# Side-chain choices in a minibinder for a phage head-tail adapter protein

Target, a phage head-tail adapter protein from Enterococcaceae: MFDLEVTLLHQDGFTENKVGDKVPLYKEIEIFAKELPISRSEYYFAGQANIEISRLIVIHPFEYANEKILKIEGEQYSVIKQYKVDNENLELTLKQKVGNK

Starting minibinder, 93 residues: HHNLNTPKAKALQAEIAELEGIIAVYEKKWKDYRALGRDLRKQLKAVPDQDSPEAKKLRAQISDAIGSHGMYIKKSIAVSNKLNAVKEELAKQ

Here is the predicted structure of the unmutated complex.
């Protein structure tokens, strides 16, 4: 069943940085997910090695409000694709940012 | 220029405080249901016979906790959206 702990970063207003630009504020919303198998790929780029981690998770659609960023075990992921399988299952394809921890 | 002592500004400030209180209540509720769901999953994993009446009862309780968890998340988001709109209106005063 849905045993994976996921934190959605839900945009909740804005603040200003030191130069007066608006930056988003995030509310952390903790939900459960299940992880599905996905192939990990390594990508070589002009002779340099880059590691891209893609994860596939399933969440309940009614818990999701189109958040673009989430955390799993302290690591940040971007939601790059969503696919509603049915009323109980929403698939999210996740990509971890290269070079960031 | 802004005058935060007008009756309209004071009413908006009062509404912000009320909405913040409602949000805090809804957030506590969904966090409590998430904690309940986690505990029920631990109990289910400890049941030797996963086809037993005990395991079936735990699955039903987990399903109810997930539903309540999601309901209060949606309620909190809806109130947060209203709060941000009221804050925007106050900034225009």
């Amino acid at each position: 069943m849905f045993d994976l702990e996921v934190t959605l970063l839900h945009q909740d207003g804005f603040t200003e940085n030191k130069v007066g630009d608006k930056v988003p504020l995030y509310k952390e919303i903790e939900i459960f997910a299940k992880e599905l198998p996905i192939s990990r790929s390594e990508y070589y780029f002009a002779g340099q090695a880059n590691i891209e981690i893609s994860r596939l998770i399933v969440i309940h659609p009614f818990e999701y409000a189109n958040e673009k960023i989430l955390k799993i075990e302290g690591e940040q992921y971007s939601v790059i694709k969503q696919y509603k399988v049915d009323n109980e299952n929403l698939e999210l394809t996740l990509k971890q940012k290269v070079g960031n921890k | 220029h802004h005058n935060l002592n007008t009756p309209k500004a004071k009413a908006l400030q009062a509404e912000i405080a009320e909405l913040e209180g409602i949000i805090a209540v809804y957030e506590k509720k969904w966090k409590d249901y998430r904690a309940l769901g986690r505990d029920l999953r631990k109990q289910l994993k400890a049941v030797p016979d996963q086809d037993s009446p005990e395991a079936k009862k735990l699955r039903a309780q987990i399903s109810d906790a997930i539903g309540s968890h999601g309901m209060y998340i949606k309620k909190s988001i809806a109130v947060s959206n209203k709060l941000n709109a009221v804050k925007e209106e106050l900034a225009k005063q």

The site spans the target's strands, including Glu5, His10, Asp12 and Lys27 to Phe32, along with its N-terminal loop and the region around a short helix at Phe62 and Glu63. The binder's first helix lies against the strands and N-terminal loop, while its second runs from the target's His60 across to Asp12. Every structure and binding outcome here is computed rather than measured.

## Mutant 1

Q: What does I77M, in the binder's second helix, do to the starting design?

A: I77M is predicted to diminish binding. Ile77 rests against the target's His10 and Ile29, whereas the mutant cannot be placed reliably. Flexible methionine may fit this spot less well.

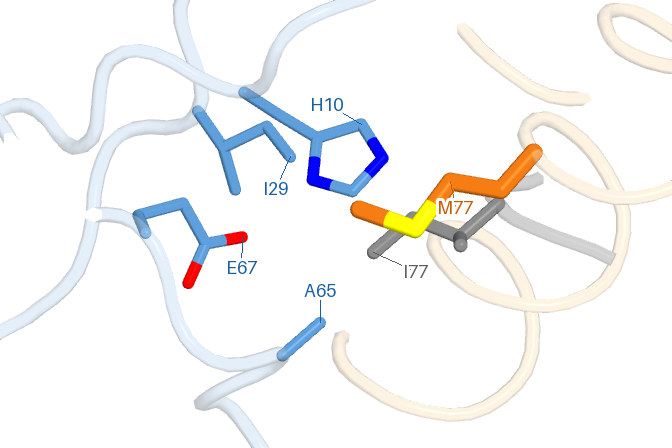
I77M, with the old side chain gray, the new one orange, and target residues His10, Ile29, Ala65 and Glu67 blue. The close-ups each come from a single predicted structure, whose polar contacts are dashed; some don't hold up in repeat predictions, and the text doesn't count them.

## Mutant 2

Q: How does K74N, in the same helix, fare?

A: With K74N, predicted affinity is about the same. Lys74 lies against the target's Phe62 and hydrogen-bonds to its backbone, while the shorter Asn74 only grazes it. Elsewhere, binder Arg41 gains contact with target Asp3, and binder His69 loses its hydrogen bond to target Glu63. The start remains the running best.

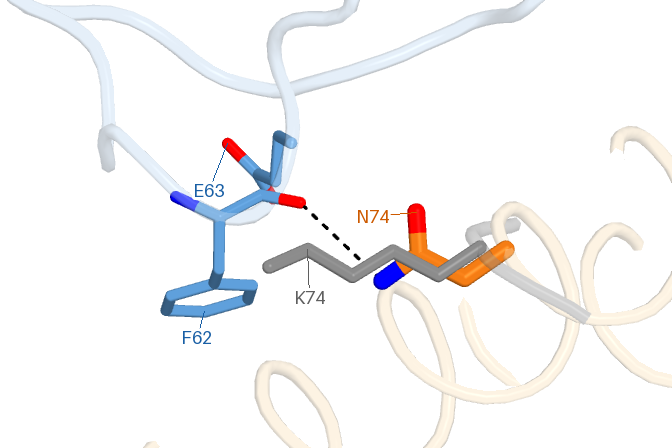
K74N beside target Phe62 and Glu63.

## Mutant 3

Q: What follows when S80Y puts an aromatic ring on the second helix?

A: Predicted affinity is lower with S80Y. Ser80 hydrogen-bonds to the target's Lys27, and the mutant has no dependable modelled arrangement. Tyrosine also carries a hydroxyl but may be too bulky here.

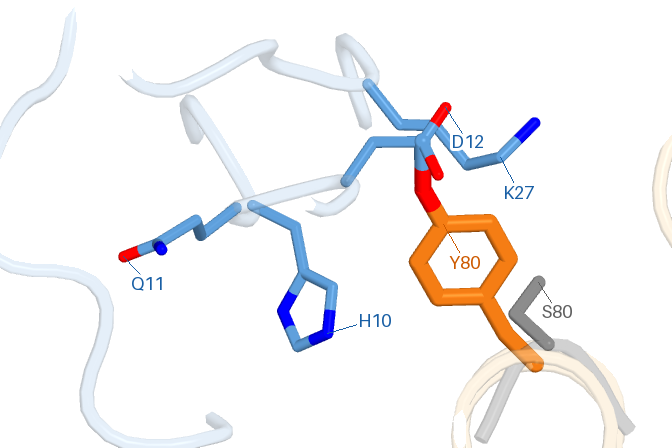
S80Y near target His10, Gln11, Asp12 and Lys27.

## Mutant 4

Q: How does I77T compare with the running best?

A: I77T lowers predicted affinity. Threonine keeps isoleucine's branching but is smaller and more polar, perhaps a poorer partner for the target's His10 and Ile29. Its own contacts are uncertain.

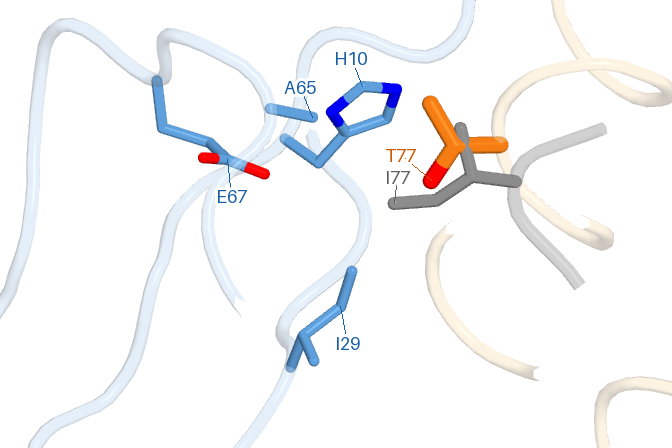
I77T with target His10, Ile29, Ala65 and Glu67.

## Mutant 5

Q: What is the effect of I73Y, in the second helix?

A: I73Y is predicted to diminish binding. Ile73 makes a hydrophobic contact with the target's Ile29, and no trustworthy placement emerges for the mutant. A large ring with a polar tip may not suit that space.

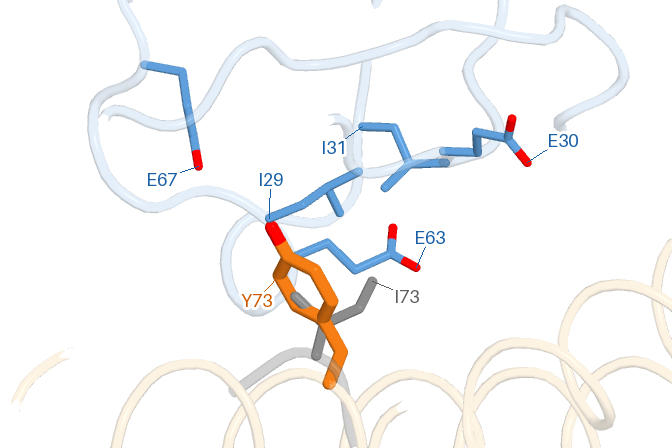
I73Y laid onto the earlier design's pose, near target Ile29, Ile31 and Glu63.

## Mutant 6

Q: What happens when I77L swaps isoleucine for its isomer?

A: I77L leaves predicted affinity essentially unchanged and is not kept. Leu77 meets the target's His10 and Ile29 as Ile77 does, suggesting that size and hydrophobicity matter more than where the chain branches.

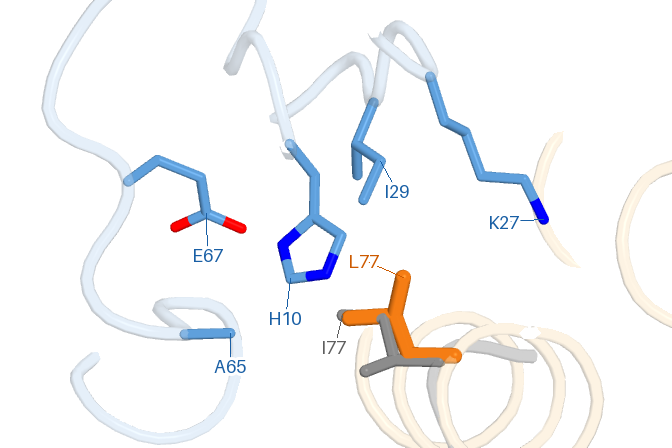
I77L facing target His10, Lys27 and Ile29.

## Mutant 7

Q: How does the design respond to K74M?

A: K74M is predicted to boost binding, and this mutant becomes the running best. Lysine's contact and backbone hydrogen bond with the target's Phe62 give way to Met74 nestling against target Glu63, Tyr64 and Ala65. A long, uncharged chain plausibly suits this surface better than a charged one.

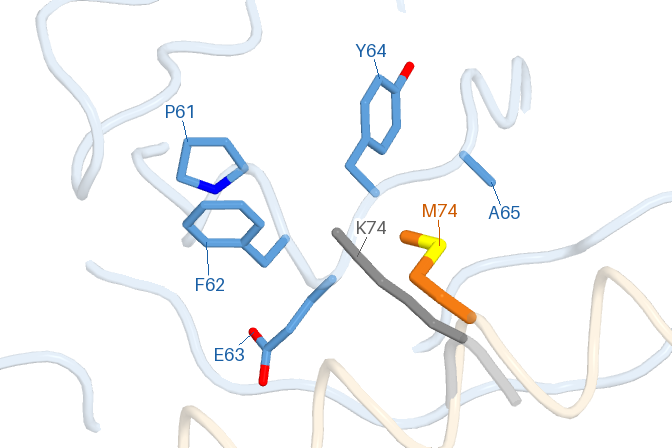
K74M alongside target Pro61 through Ala65.

## Mutant 8

Q: What does K75M do, one position along?

A: Predicted affinity is much lower with K75M. Lys75 has no persistent contact with the target, and the mutant cannot be positioned with confidence. The contacts do not explain this result.

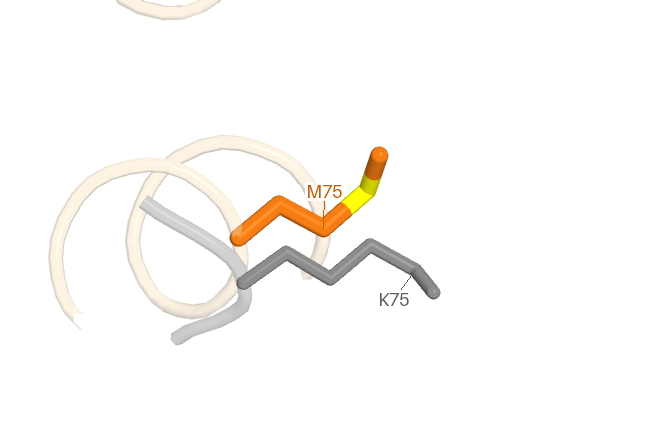
K75M, with no target residue close enough to draw.

## Mutant 9

Q: Where does I77V stand against the running best?

A: I77V is predicted to diminish binding sharply, and the mutant's placement is unresolved. Valine is one carbon smaller than isoleucine and may fall short of the target's His10 and Ile29.

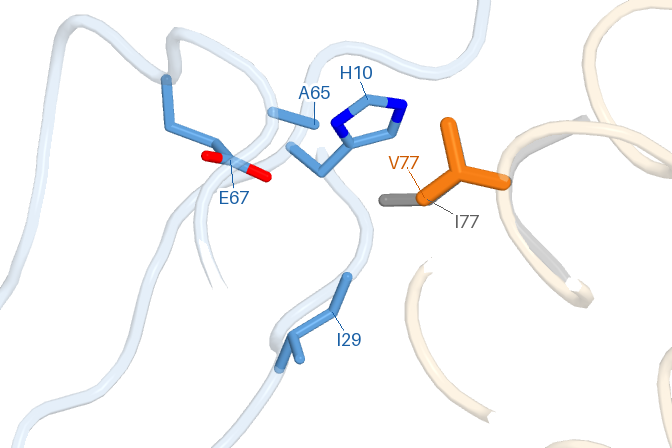
I77V near target His10, Ile29, Ala65 and Glu67.

## Mutant 10

Q: What comes of I66T, earlier in the second helix?

A: With I66T, predicted affinity is much higher, and the edit joins K74M in the running best. Ile66 touches the target's His60, whereas Thr66 sits against both His60 and Phe62. A smaller, more polar side chain may settle more comfortably here. The gain comes even though binder Ser76 loses its hydrogen bond to target Lys27.

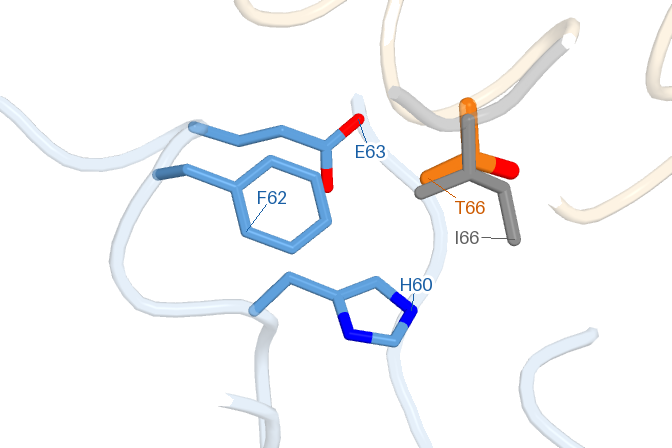
I66T beside target His60, Phe62 and Glu63.

## Mutant 11

Q: How does M74R fare?

A: M74R makes predicted affinity far lower. Arg74 hydrogen-bonds to the backbone of the target's Phe62 but gives up methionine's contacts with target Glu63, Tyr64 and Ala65. Positive charge seems a poor match here, and a new contact between binder Trp30 and target Glu30 does not compensate.

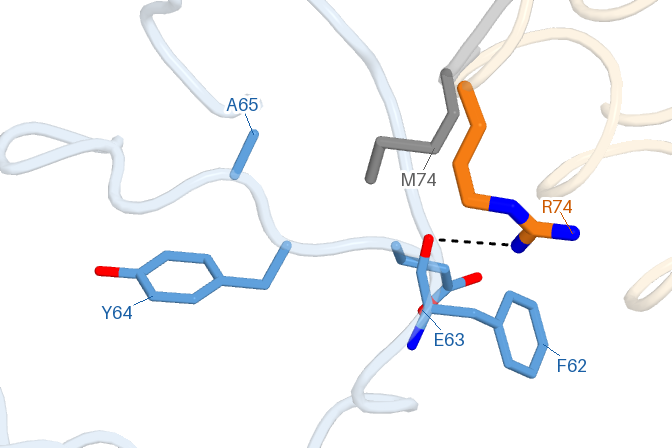
M74R with target Phe62 through Ala65.

## Mutant 12

Q: What happens when I73E introduces an acidic side chain?

A: I73E is predicted to diminish binding greatly, and no reliable bound arrangement emerges. Ile73 leans on the target's hydrophobic Ile29, where a charge would probably be costly to bury. Nearby target glutamates may also repel it.

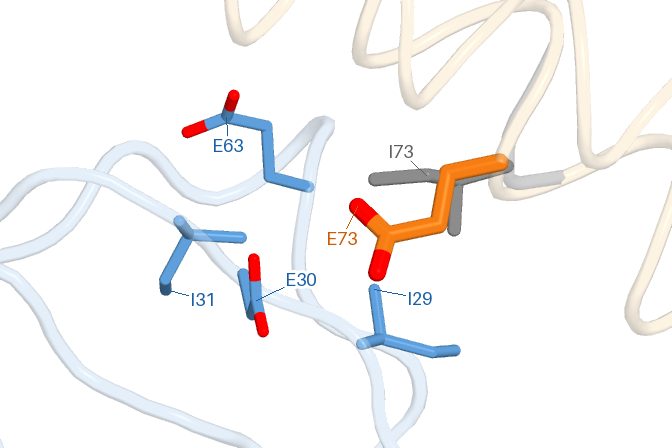
I73E laid onto the earlier design's pose, with target Ile29, Glu30, Ile31 and Glu63.

## Mutant 13

Q: What does K45R do in the binder's first helix?

A: Predicted affinity holds steady with K45R, which is not carried forward. Lys45 forms a salt bridge with the target's Asp3, while Arg45 only brushes it, so that bridge appears to contribute little.

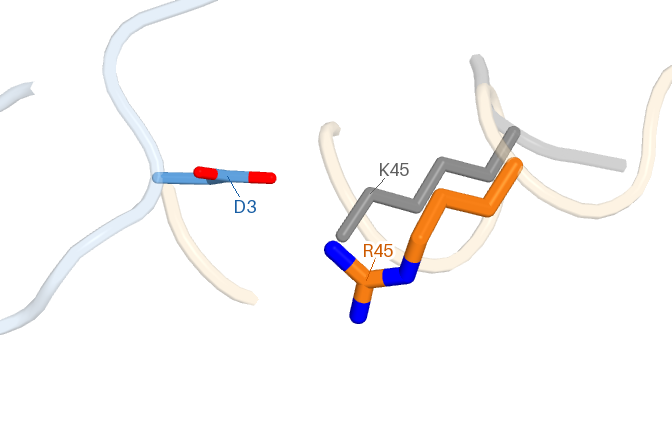
K45R next to target Asp3.

## Mutant 14

Q: How does R34F, also in the first helix, compare?

A: R34F is predicted to boost binding and enters the running best. Arg34 touches the target's Glu30 and forms a salt bridge with it, whereas Phe34 spreads across target Glu5, Glu30, Ile31 and Phe32. Binder Arg38 takes up the bridge to Glu30, and binder His69 gains contact with target Glu63. The ring probably covers the strands better while its neighbour supplies the charge pairing.

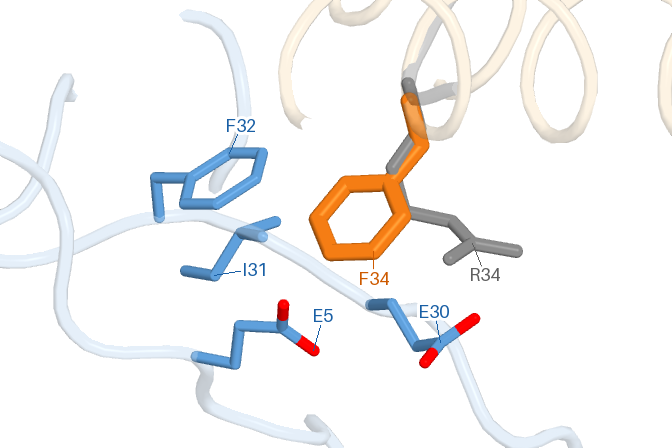
R34F with target Glu5, Glu30, Ile31 and Phe32.

## Mutant 15

Q: What is the result of E27N, in the first helix?

A: E27N leaves predicted affinity about level and is not kept. Binder Glu27 forms a salt bridge with target Lys27, while Asn27 finds no lasting partner. Binder Trp30 gains contact with target Glu30, so the bridge may be minor or its loss offset.

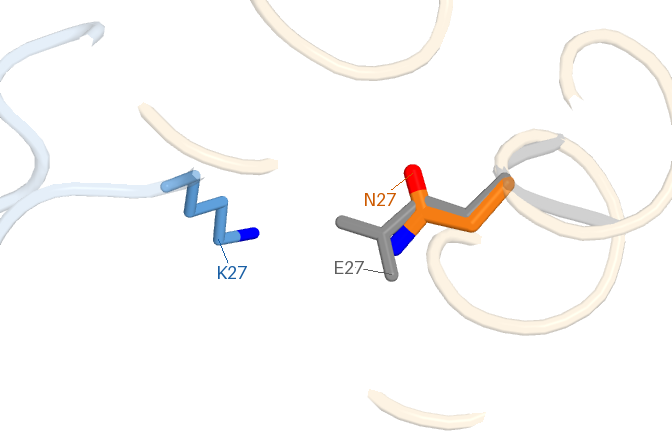
E27N near target Lys27.

## Mutant 16

Q: What about N84H, late in the second helix?

A: With N84H, predicted affinity is similar, and the running best stands. His84 preserves asparagine's hydrogen bond to the target's Asp12 and also rests against that residue, with no evident benefit.

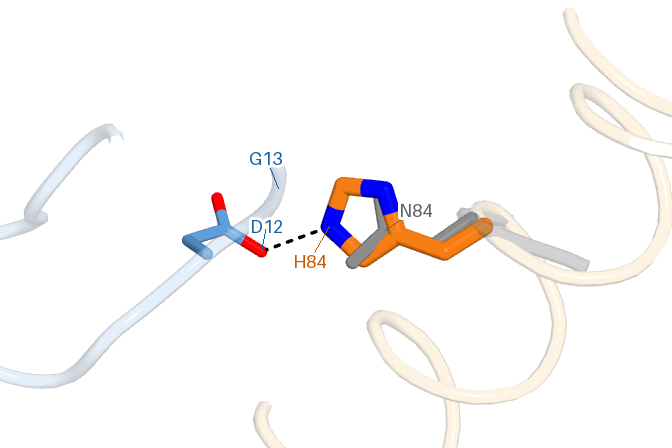
N84H beside target Asp12 and Gly13.

## Mutant 17

Q: How does M74Q affect the design?

A: M74Q has little effect on predicted affinity, so Met74 stays. Gln74 trades the contacts with target Glu63, Tyr64 and Ala65 for a hydrogen bond to the backbone of target Phe62. Arginine makes the same trade and fares far worse, which suggests that length and neutrality matter more than those particular contacts.

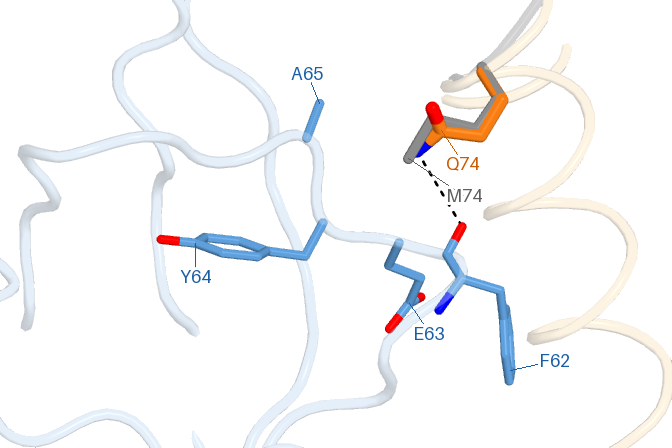
M74Q alongside target Phe62 through Ala65.

## Mutant 18

Q: What follows from R41K, in the first helix?

A: Predicted affinity is about the same with R41K, which is not adopted. Like Arg41, Lys41 hydrogen-bonds to the backbone of target Phe2 and touches target Phe32, but it lies against the target's Met1 and Phe2 instead of Asp3. Binder Arg38 exchanges its salt bridge to target Glu30 for contact with Phe32, while binder Trp30 reaches Glu30.

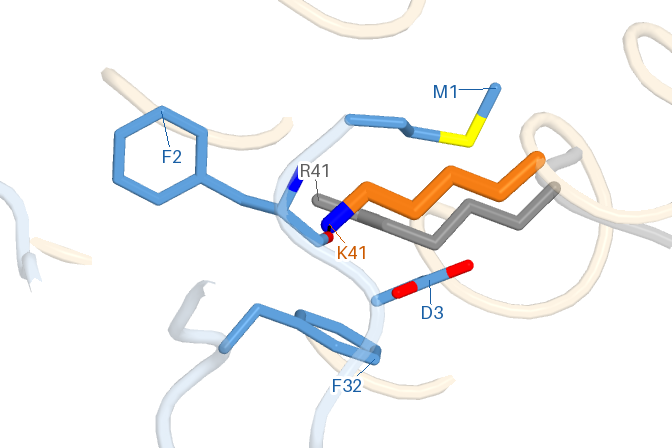
R41K with target Met1, Phe2, Asp3 and Phe32.

## Mutant 19

Q: What does R41V do at the same position?

A: R41V leaves predicted affinity roughly unchanged, and Arg41 stays. Val41 loses the backbone hydrogen bond and only skims the target's Met1, Phe2 and Asp3. Binder Arg38 picks up contact with target Phe32, perhaps covering part of the loss.

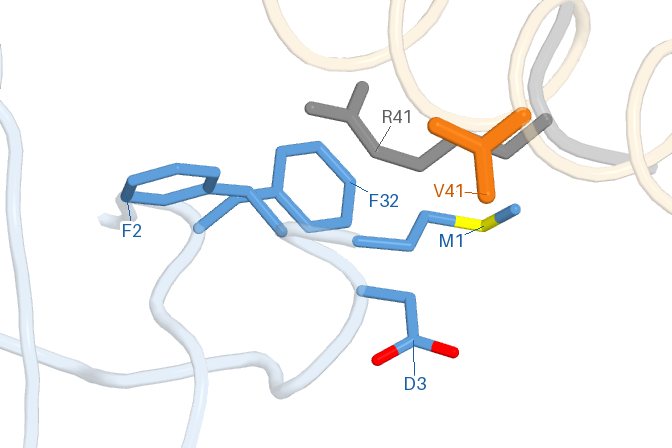
R41V near target Met1, Phe2, Asp3 and Phe32.

## What this target wants from a binder

The best design overall is R34F+I66T+K74M, with much higher predicted affinity than the start: HHNLNTPKAKALQAEIAELEGIIAVYEKKWKDYFALGRDLRKQLKAVPDQDSPEAKKLRAQISDATGSHGMYIMKSIAVSNKLNAVKEELAKQ

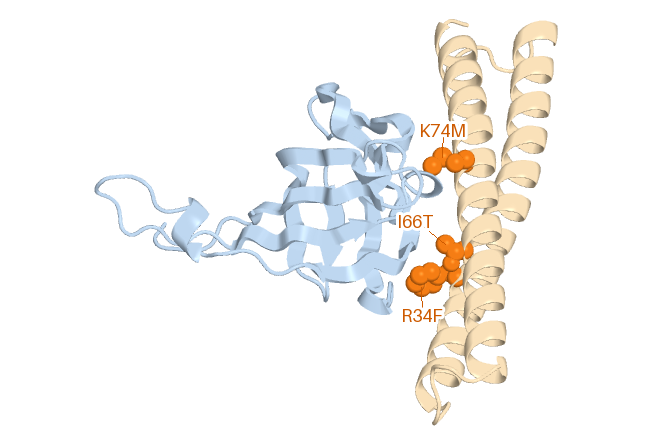
The final complex, with the target pale blue, the binder pale orange, and side chains that differ from the start as orange spheres.

On the binder's second helix, the predictions favor threonine over isoleucine at 66, against the target's His60 and Phe62. They favor a long, neutral side chain at 74, with methionine and glutamine comparable. Isoleucine suits 73, against target Ile29, and isoleucine or leucine suits 77, by target His10. Small, polar serine suits 80, opposite target Lys27. Binder His69, never varied here, hydrogen-bonds to the target's Glu63 and Glu30 backbone.

On the first helix, the predictions favor phenylalanine at 34 over the target's strands, with binder Arg38 pairing with target Glu5 and Glu30. Binder positions 27, 41 and 45, like 84 on the second helix, tolerate the edits tried, so a modelled salt bridge or hydrogen bond is not always essential.

In the binder, the predictions argue against tyrosine or glutamate at 73, positive charge at 74, methionine, threonine or valine at 77, and tyrosine at 80. They also favor keeping Lys75 over methionine, even though it makes no lasting contact with the target.